# Editing a minibinder against a Leptospira DUF4505 protein

The target is a DUF4505 domain-containing protein from Leptospira perolatii.

Target sequence: METHLREYFYKIDRQGRIFHDGTRLIDPSFLDFFLKRLVKNHTGLHPEFHYVSPCGKEMNFVQAETYPIIFFKMENARLFYSPGLHVEFQPESMRLDKYGNLIHPGPRELWGGFHLVLLSDFTKNLEEGTPCWKFTWEKKEYFLPKDR

Starting binder sequence: MEIEILIEALLELLYSEYGLYDPNNPEEKEKMRQLVKKFIEKRGSSAKEFAESPNAYVLLFLKRFGGDEVFEDIQ

Predicted complex (target, then binder):
């Protein structure tokens, strides 16, 4: 324990807003920087914070209410989770988690949820079903497995 | 009594997780409650089913009402 590591603690809410001490972070460059480095917390410190965003000599510990990645828009088959960051939309990779949230793969083996507006658009193509719900996209049907 | 419990539970979830209405605006809250009531009454759901997969109910609610009735106040 000879390294002086400054530790900061952040929360990401259900809509993808990021907070430090109750103050929302809004600067696009900082959001991109922060989310570009977000990974699972494998530091061995602060196990209640499941994610971290390393920043030089500083370590940012992150707690997410649902998922650390929240997609808020789709453009040209790309799901954006930050002003300048996206992943490719993979409808075949979507699933429902155990609580019924619709989720999609994010970066760096993270999972992402959907901001309410984008989620509502997707529900137009979503059908409840047994054993699996169905998502229709560009005239193809995708069956949504439930997450364990 | 069970129907009222489900209505209030889903109404709370729509606010607390999704911010779909202002709980301090009685007119907005009552409008949303009536939409939730219509949804629950048509679906015939139980408290047990809701507790097992609460966000699935949000998806189905948005599918039915996620047009003009809901999105005036989102964000």
């Amino acid at each position: 324990m000879e390294t002086h590591l400054r530790e900061y603690f952040y929360k990401i809410d259900r809509q993808g807003r990021i907070f430090h001490d109750g103050t929302r972070l809004i600067d696009p460059s900082f959001l991109d920087f922060f989310l570009k480095r977000l990974v699972k917390n494998h530091t061995g410190l602060h196990p209640e914070f499941h994610y971290v965003s390393p920043c030089g000599k500083e370590m940012n510990f992150v707690q997410a209410e649902t998922y650390p990645i929240i997609f808020f828009k789709m453009e040209n088959a790309r799901l954006f989770y930050s002003p300048g960051l996206h992943v490719e939309f993979q409808p075949e990779s979507m699933r429902l988690d155990k609580y019924g949230n619709l989720i999609h793969p994010g970066p760096r083996e993270l999972w992402g949820g959907f901001h309410l507006v984008l989620l509502s658009d997707f529900t137009k193509n979503l059908e409840e079903g047994t054993p699996c719900w169905k998502f229709t996209w560009e005239k193809k049907e995708y069956f949504l497995p439930k997450d364990r | 009594m069970e129907i009222e419990i489900l209505i209030e539970a889903l109404l709370e979830l729509l606010y607390s997780e999704y911010g779909l209405y202002d709980p301090n605006n009685p007119e907005e809250k009552e409008k949303m409650r009536q939409l939730v009531k219509k949804f629950i009454e048509k679906r015939g759901s139980s408290a047990k089913e809701f507790a097992e997969s609460p966000n699935a109910y949000v998806l189905l609610f948005l599918k039915r009402f996620g047009g003009d009735e809901v999105f005036e106040d989102i964000q």

All structures and binding effects described here are computed, not measured.

Step 1. How does the starting binder respond to R to M at position 43, K to R at 63 and Q to L at 75? Prediction: it becomes a far poorer predicted binder, with no reliable placement. Methionine cannot keep the helix 2 salt bridge to target E128. Arginine keeps K63's charge, but may fit less well against target T123, L126 and E127. The start remains the running best.

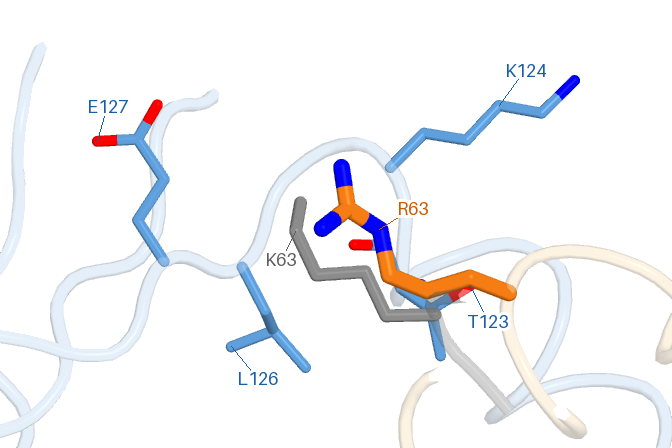
K to R at 63 beside target T123, L126 and E127, with the old side chain gray, the new one orange and target residues blue. Dashes in these pictures mark polar contacts in a single prediction; a bond that most other predictions lack is treated as absent in the text.

Step 2. What follows from L to A at position 60, L to Y at 62, G to N at 66 and F to L at 71? Prediction: these edits are expected to hurt badly, leaving the pose uncertain. On binder helix 4, L60 lies against target E128 and W133, and L62 against target L116 and L119. Shrinking one and enlarging the other may spoil the fit, though the other edits also alter contact residues.

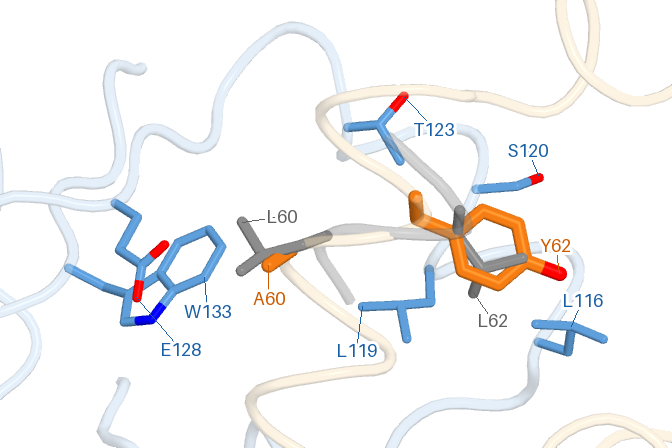
L to Y at 62 and L to A at 60, near target L116, L119, E128 and W133.

Step 3. What about E to D at position 17, S to F at 53, L to V at 59 and I to T at 74? Prediction: the variant is a poorer predicted binder. D17 keeps the salt bridge to target R14, and F53 trades backbone hydrogen bonds for packing. However, the shorter V59 no longer reaches target T123 or L126, T74 leaves target L116, and binder K63 loses its bridge to target E127.

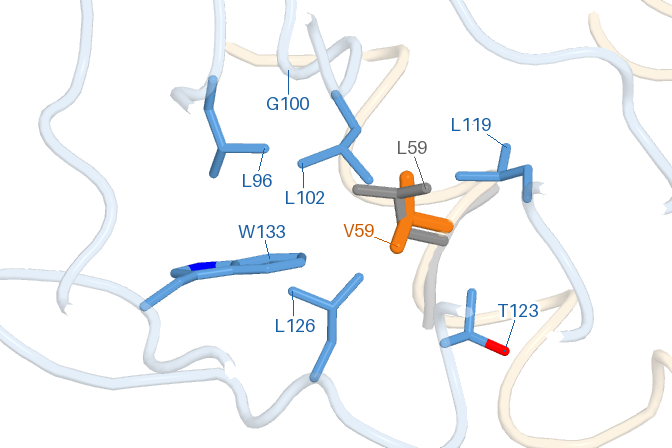
L to V at 59 among target L119, T123, L126 and W133.

Step 4. How do E to Q at position 17, A to L at 56, L to H at 59 and F to L at 71 fare? Prediction: they are expected to hurt greatly, and no dependable pose emerges. Binder A56 and L59 both meet target W133. Extra bulk at 56 and a polar ring at 59 may suit that greasy surface poorly, while glutamine gives up the salt bridge to target R14.

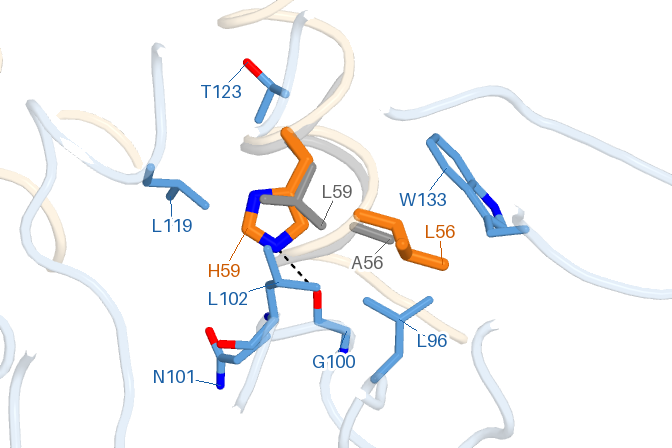
L to H at 59 and A to L at 56, near target L119, T123 and W133.

Step 5. What is the effect of S to K at position 16, E to S at 17 and F to Y at 71? Prediction: the set is expected to hurt. S17 swaps the salt bridge to target R14 for a hydrogen bond. On helix 5, Y71 only grazes target L116, V117 and S120, where phenylalanine packed, and binder G66 loses its hydrogen bond to target S120.

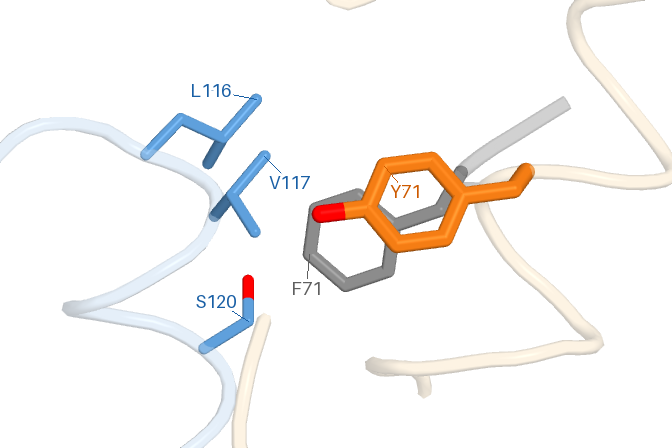
F to Y at 71 beside target L116, V117 and S120.

Step 6. What comes of Y to F at position 18, R to K at 43 and F to Y at 71? Prediction: a poorer predicted binder results. K43 preserves the bridge to target E128, but both altered rings merely brush target L116, which the originals packed against. Looser coverage of that hydrophobic residue is a plausible cause.

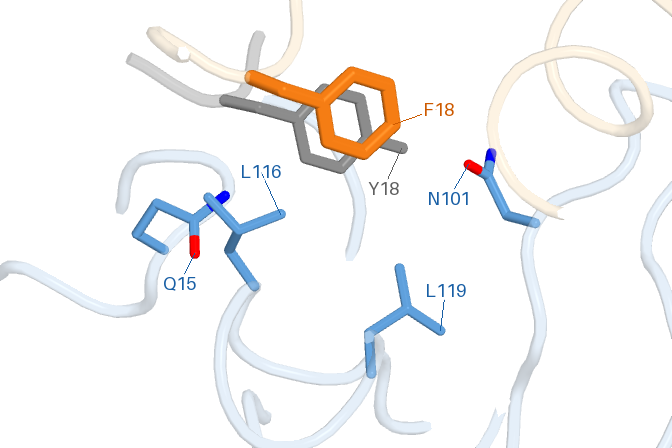
Y to F at 18 near target Q15, N101, L116 and L119.

Step 7. How does the binder take E to Y at position 17, E to A at 52 and L to M at 62? Prediction: the edits are expected to hurt, and the placement is uncertain. Tyrosine removes the charge pairing with target R14, and flexible methionine may fit target L116 and L119 less snugly than leucine. Binder E52 had little contact to lose.

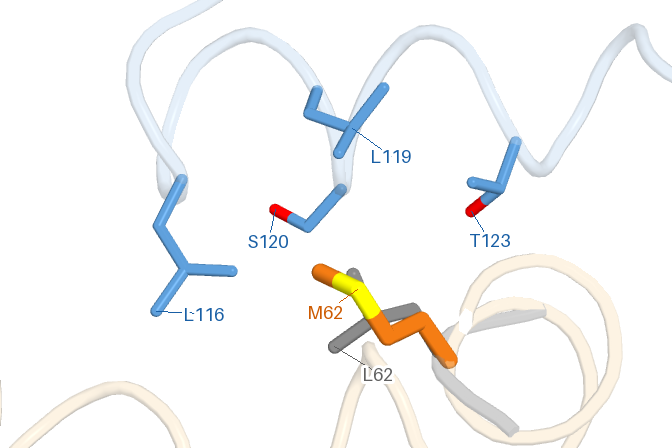
L to M at 62 beside target L116, L119, S120 and T123.

Step 8. What happens with E to D at position 17, L to K at 20, N to E at 55 and L to F at 60? Prediction: this is a much poorer predicted binder, without a trustworthy pose. Lysine puts charge where the binder's loop covered target L116. Glutamate lacks the side-chain donor with which N55 may hydrogen-bond to target N101, and phenylalanine may crowd target W133.

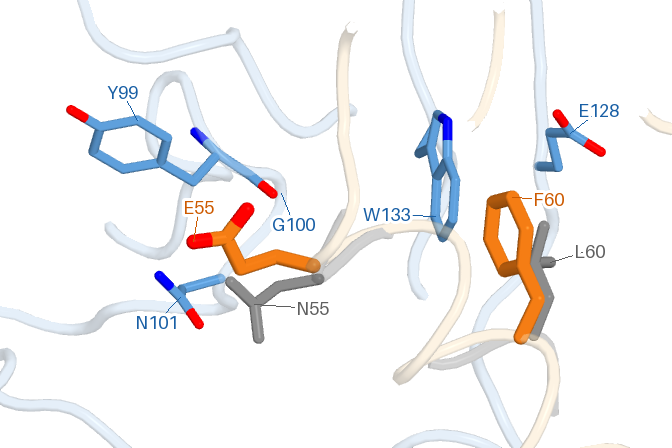
N to E at 55 and L to F at 60, overlaid on the earlier pose near target Y99, N101 and W133.

Step 9. What do I to K at position 3, R to K at 43, S to A at 53 and G to L at 67 do? Prediction: together they are expected to help, and they form the new running best. L67, on helix 5, now covers target L116, V117 and S120, where glycine made no steady contact. That hydrophobic packing may outweigh binder Y18 and F71 leaving target L116, and G66 losing its hydrogen bond. A53 rests on target Y99 in place of serine's hydrogen bonds, and K43 retains the salt bridge.

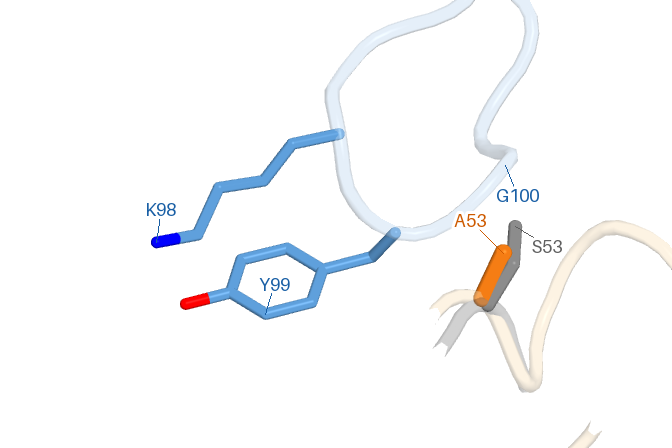
S to A at 53 beside target K98, Y99 and G100.

Step 10. What results from Y to G at position 15, N to D at 24 and S to V at 45? Prediction: the variant is a better predicted binder and becomes the running best. None of these positions steadily touches the target, so any effect is probably indirect. Binder N55 exchanges its hydrogen bond to target N101 for one to the Y99 backbone, L62 reaches target S120, and E17 approaches the like-charged target E65.

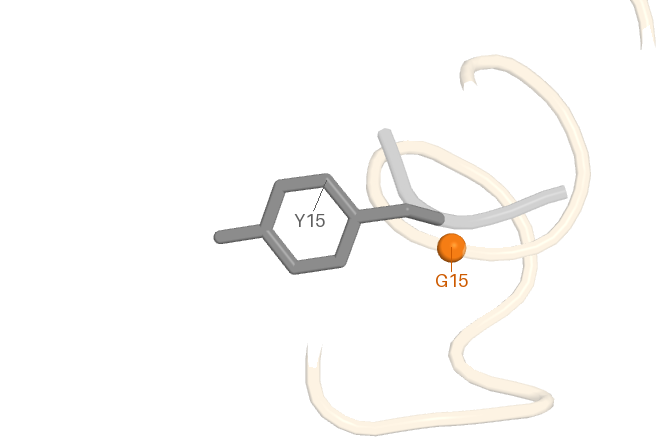
Y to G at 15, with no target residue close enough to draw.

Step 11. What about L to S at position 20, E to P at 52, A to D at 53 and L to I at 59? Prediction: they are expected to hurt severely, with no convincing pose. Polar side chains replace the binder's nonpolar contacts with target L116 and Y99. Proline may distort helix 3, and isoleucine branches differently from the leucine fitted against target L119, T123 and W133.

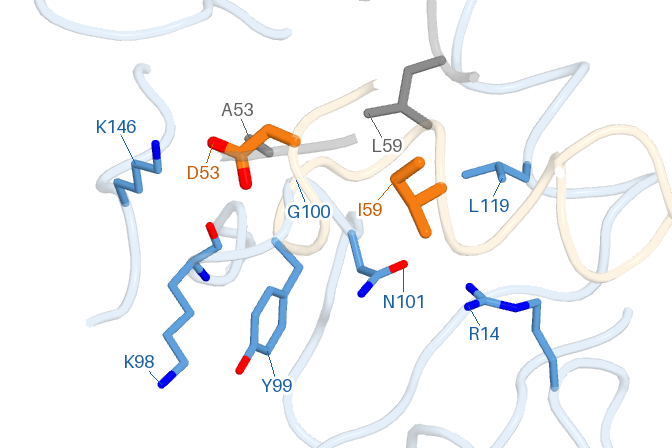
L to I at 59 and A to D at 53, overlaid on the earlier pose near target K98, Y99 and L119.

Step 12. How do K to R at position 43, N to Q at 55, L to E at 60 and L to Y at 67 turn out? Prediction: they give a far poorer predicted binder whose position is unresolved. E60 would put negative charge beside target E128 and remove hydrophobic cover from W133. The longer Q55 may miss the hydrogen-bond geometry at target Y99.

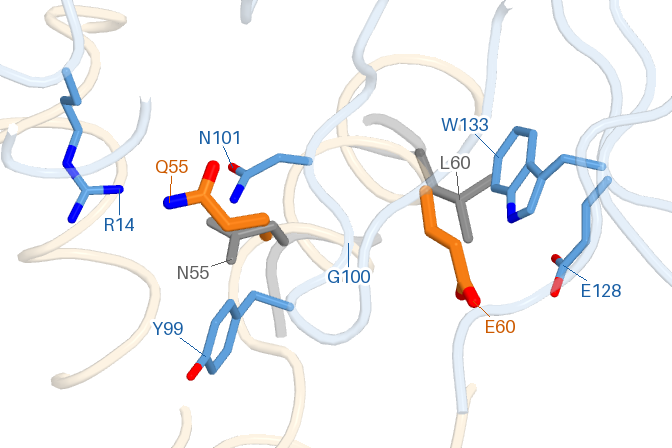
N to Q at 55 and L to E at 60, near target Y99, E128 and W133.

Step 13. What follows from E to D at position 17, Y to F at 18, N to L at 55 and L to Y at 67? Prediction: the combination is expected to hurt considerably. D17 loses the salt bridge to target R14 yet stays near target E65, and F18 cannot make tyrosine's hydrogen bond to R14. L55 keeps the backbone pairing with target Y99 but drops the side-chain bond. Y67 still covers target L116 and V117, so the lost polar contacts may matter more.

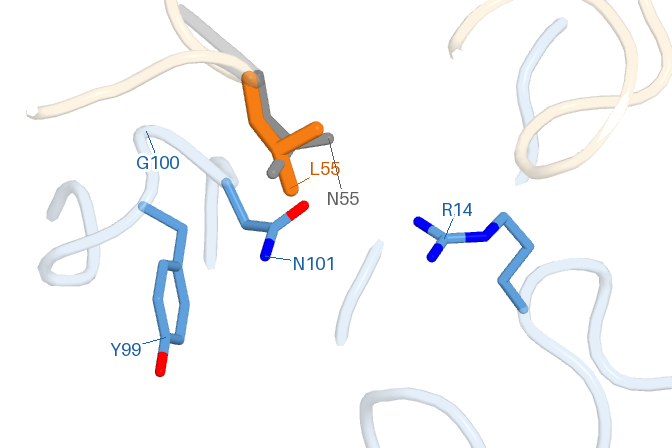
N to L at 55 beside target R14, Y99, G100 and N101.

Step 14. What is the effect of I to E at position 5 and E to S at 17? Prediction: this better predicted binder takes over as the running best. On helix 1, glutamate attracted target R14 but sat near the negative E65, whereas neutral serine hydrogen-bonds to both. Binder E5 makes no steady contact. Serine also appeared in step 5, with different companions and before that clash arose, so its value may depend on context.

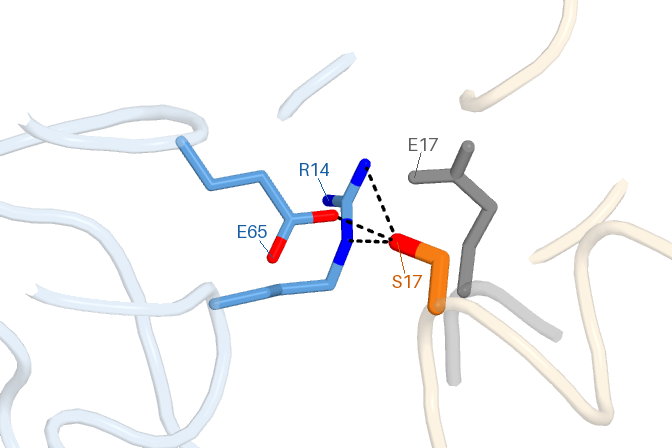
E to S at 17 with target R14 and E65.

Step 15. What comes of G to A at position 19, E to K at 52, A to L at 56 and L to A at 62? Prediction: they are expected to hurt heavily, and the pose becomes unreliable. As in step 4, leucine at 56 may be too large beside target W133. Alanine at 62 is probably too short for target L116 and L119, and K52 brings like charge toward target K98.

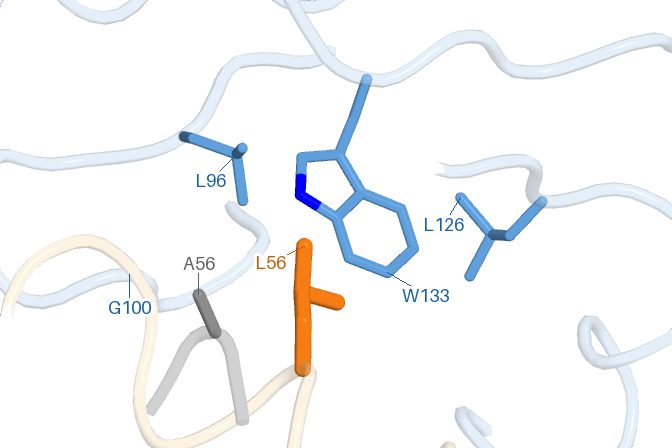
A to L at 56 near target L96, G100, L126 and W133.

Step 16. How do A to G at position 47, R to K at 64, F to Y at 71 and D to V at 73 fare? Prediction: they are expected to help and are kept. None steadily contacts the target, so the contacts explain little, although binder Y18 gains packing on target L119. Unlike in steps 5 and 6, F71 has already left the interface, which may be why tyrosine is tolerated.

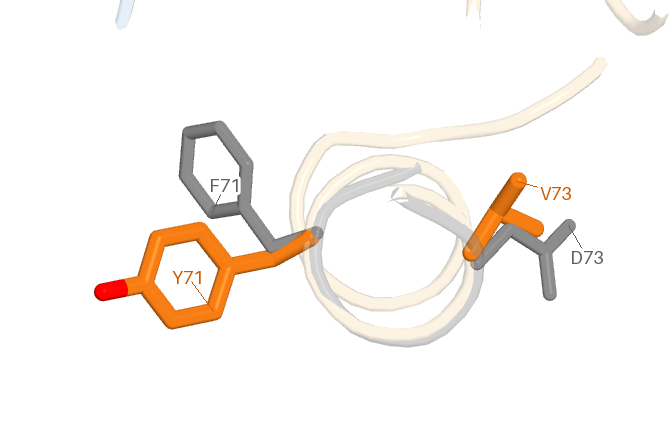
F to Y at 71 and D to V at 73, with no target residue close enough to draw.

The best design overall carries the edits of steps 9, 10, 14 and 16. It is a far better predicted binder than the start, with a confidently modelled interface.

Final binder sequence: MEKEELIEALLELLGSSYGLYDPDNPEEKEKMRQLVKKFIEKKGVSGKEFAEAPNAYVLLFLKKFGLDEVYEVIQ

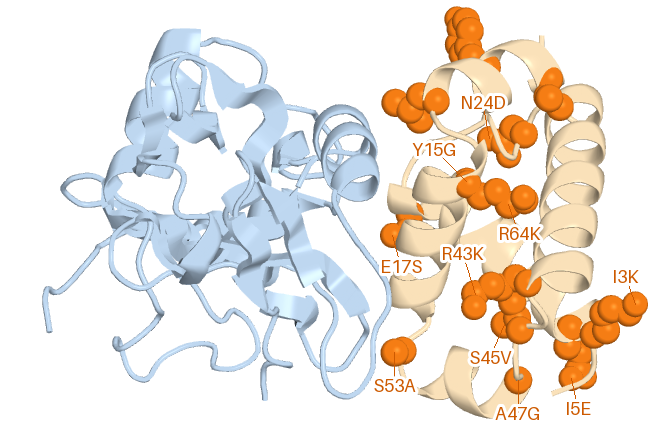
The final complex, with the target pale blue, the binder pale orange and side chains that differ from the start as orange spheres.

The predictions favor an interface built around binder helix 4. Leucines at 59 and 60 and a small alanine at 56 meet target W133, while leucines at 20, 62 and 67 cover the patch around target L116. Polar groups line the edges: N55 hydrogen-bonds to the target's Y99 backbone, N101 and R14, with A53 packed alongside. Y18 donates or accepts a hydrogen bond at target R14, and the small, neutral S17 links target R14 and E65. Lysines at 43 and 63 pair with target E128 and E127.

The predictions disfavor bulk at 56, replacing N55, reshaping the interface leucines or making them polar, and placing acidic side chains near target E65 or E128. Because every step combines edits, these preferences are inferred from patterns and are not isolated effects.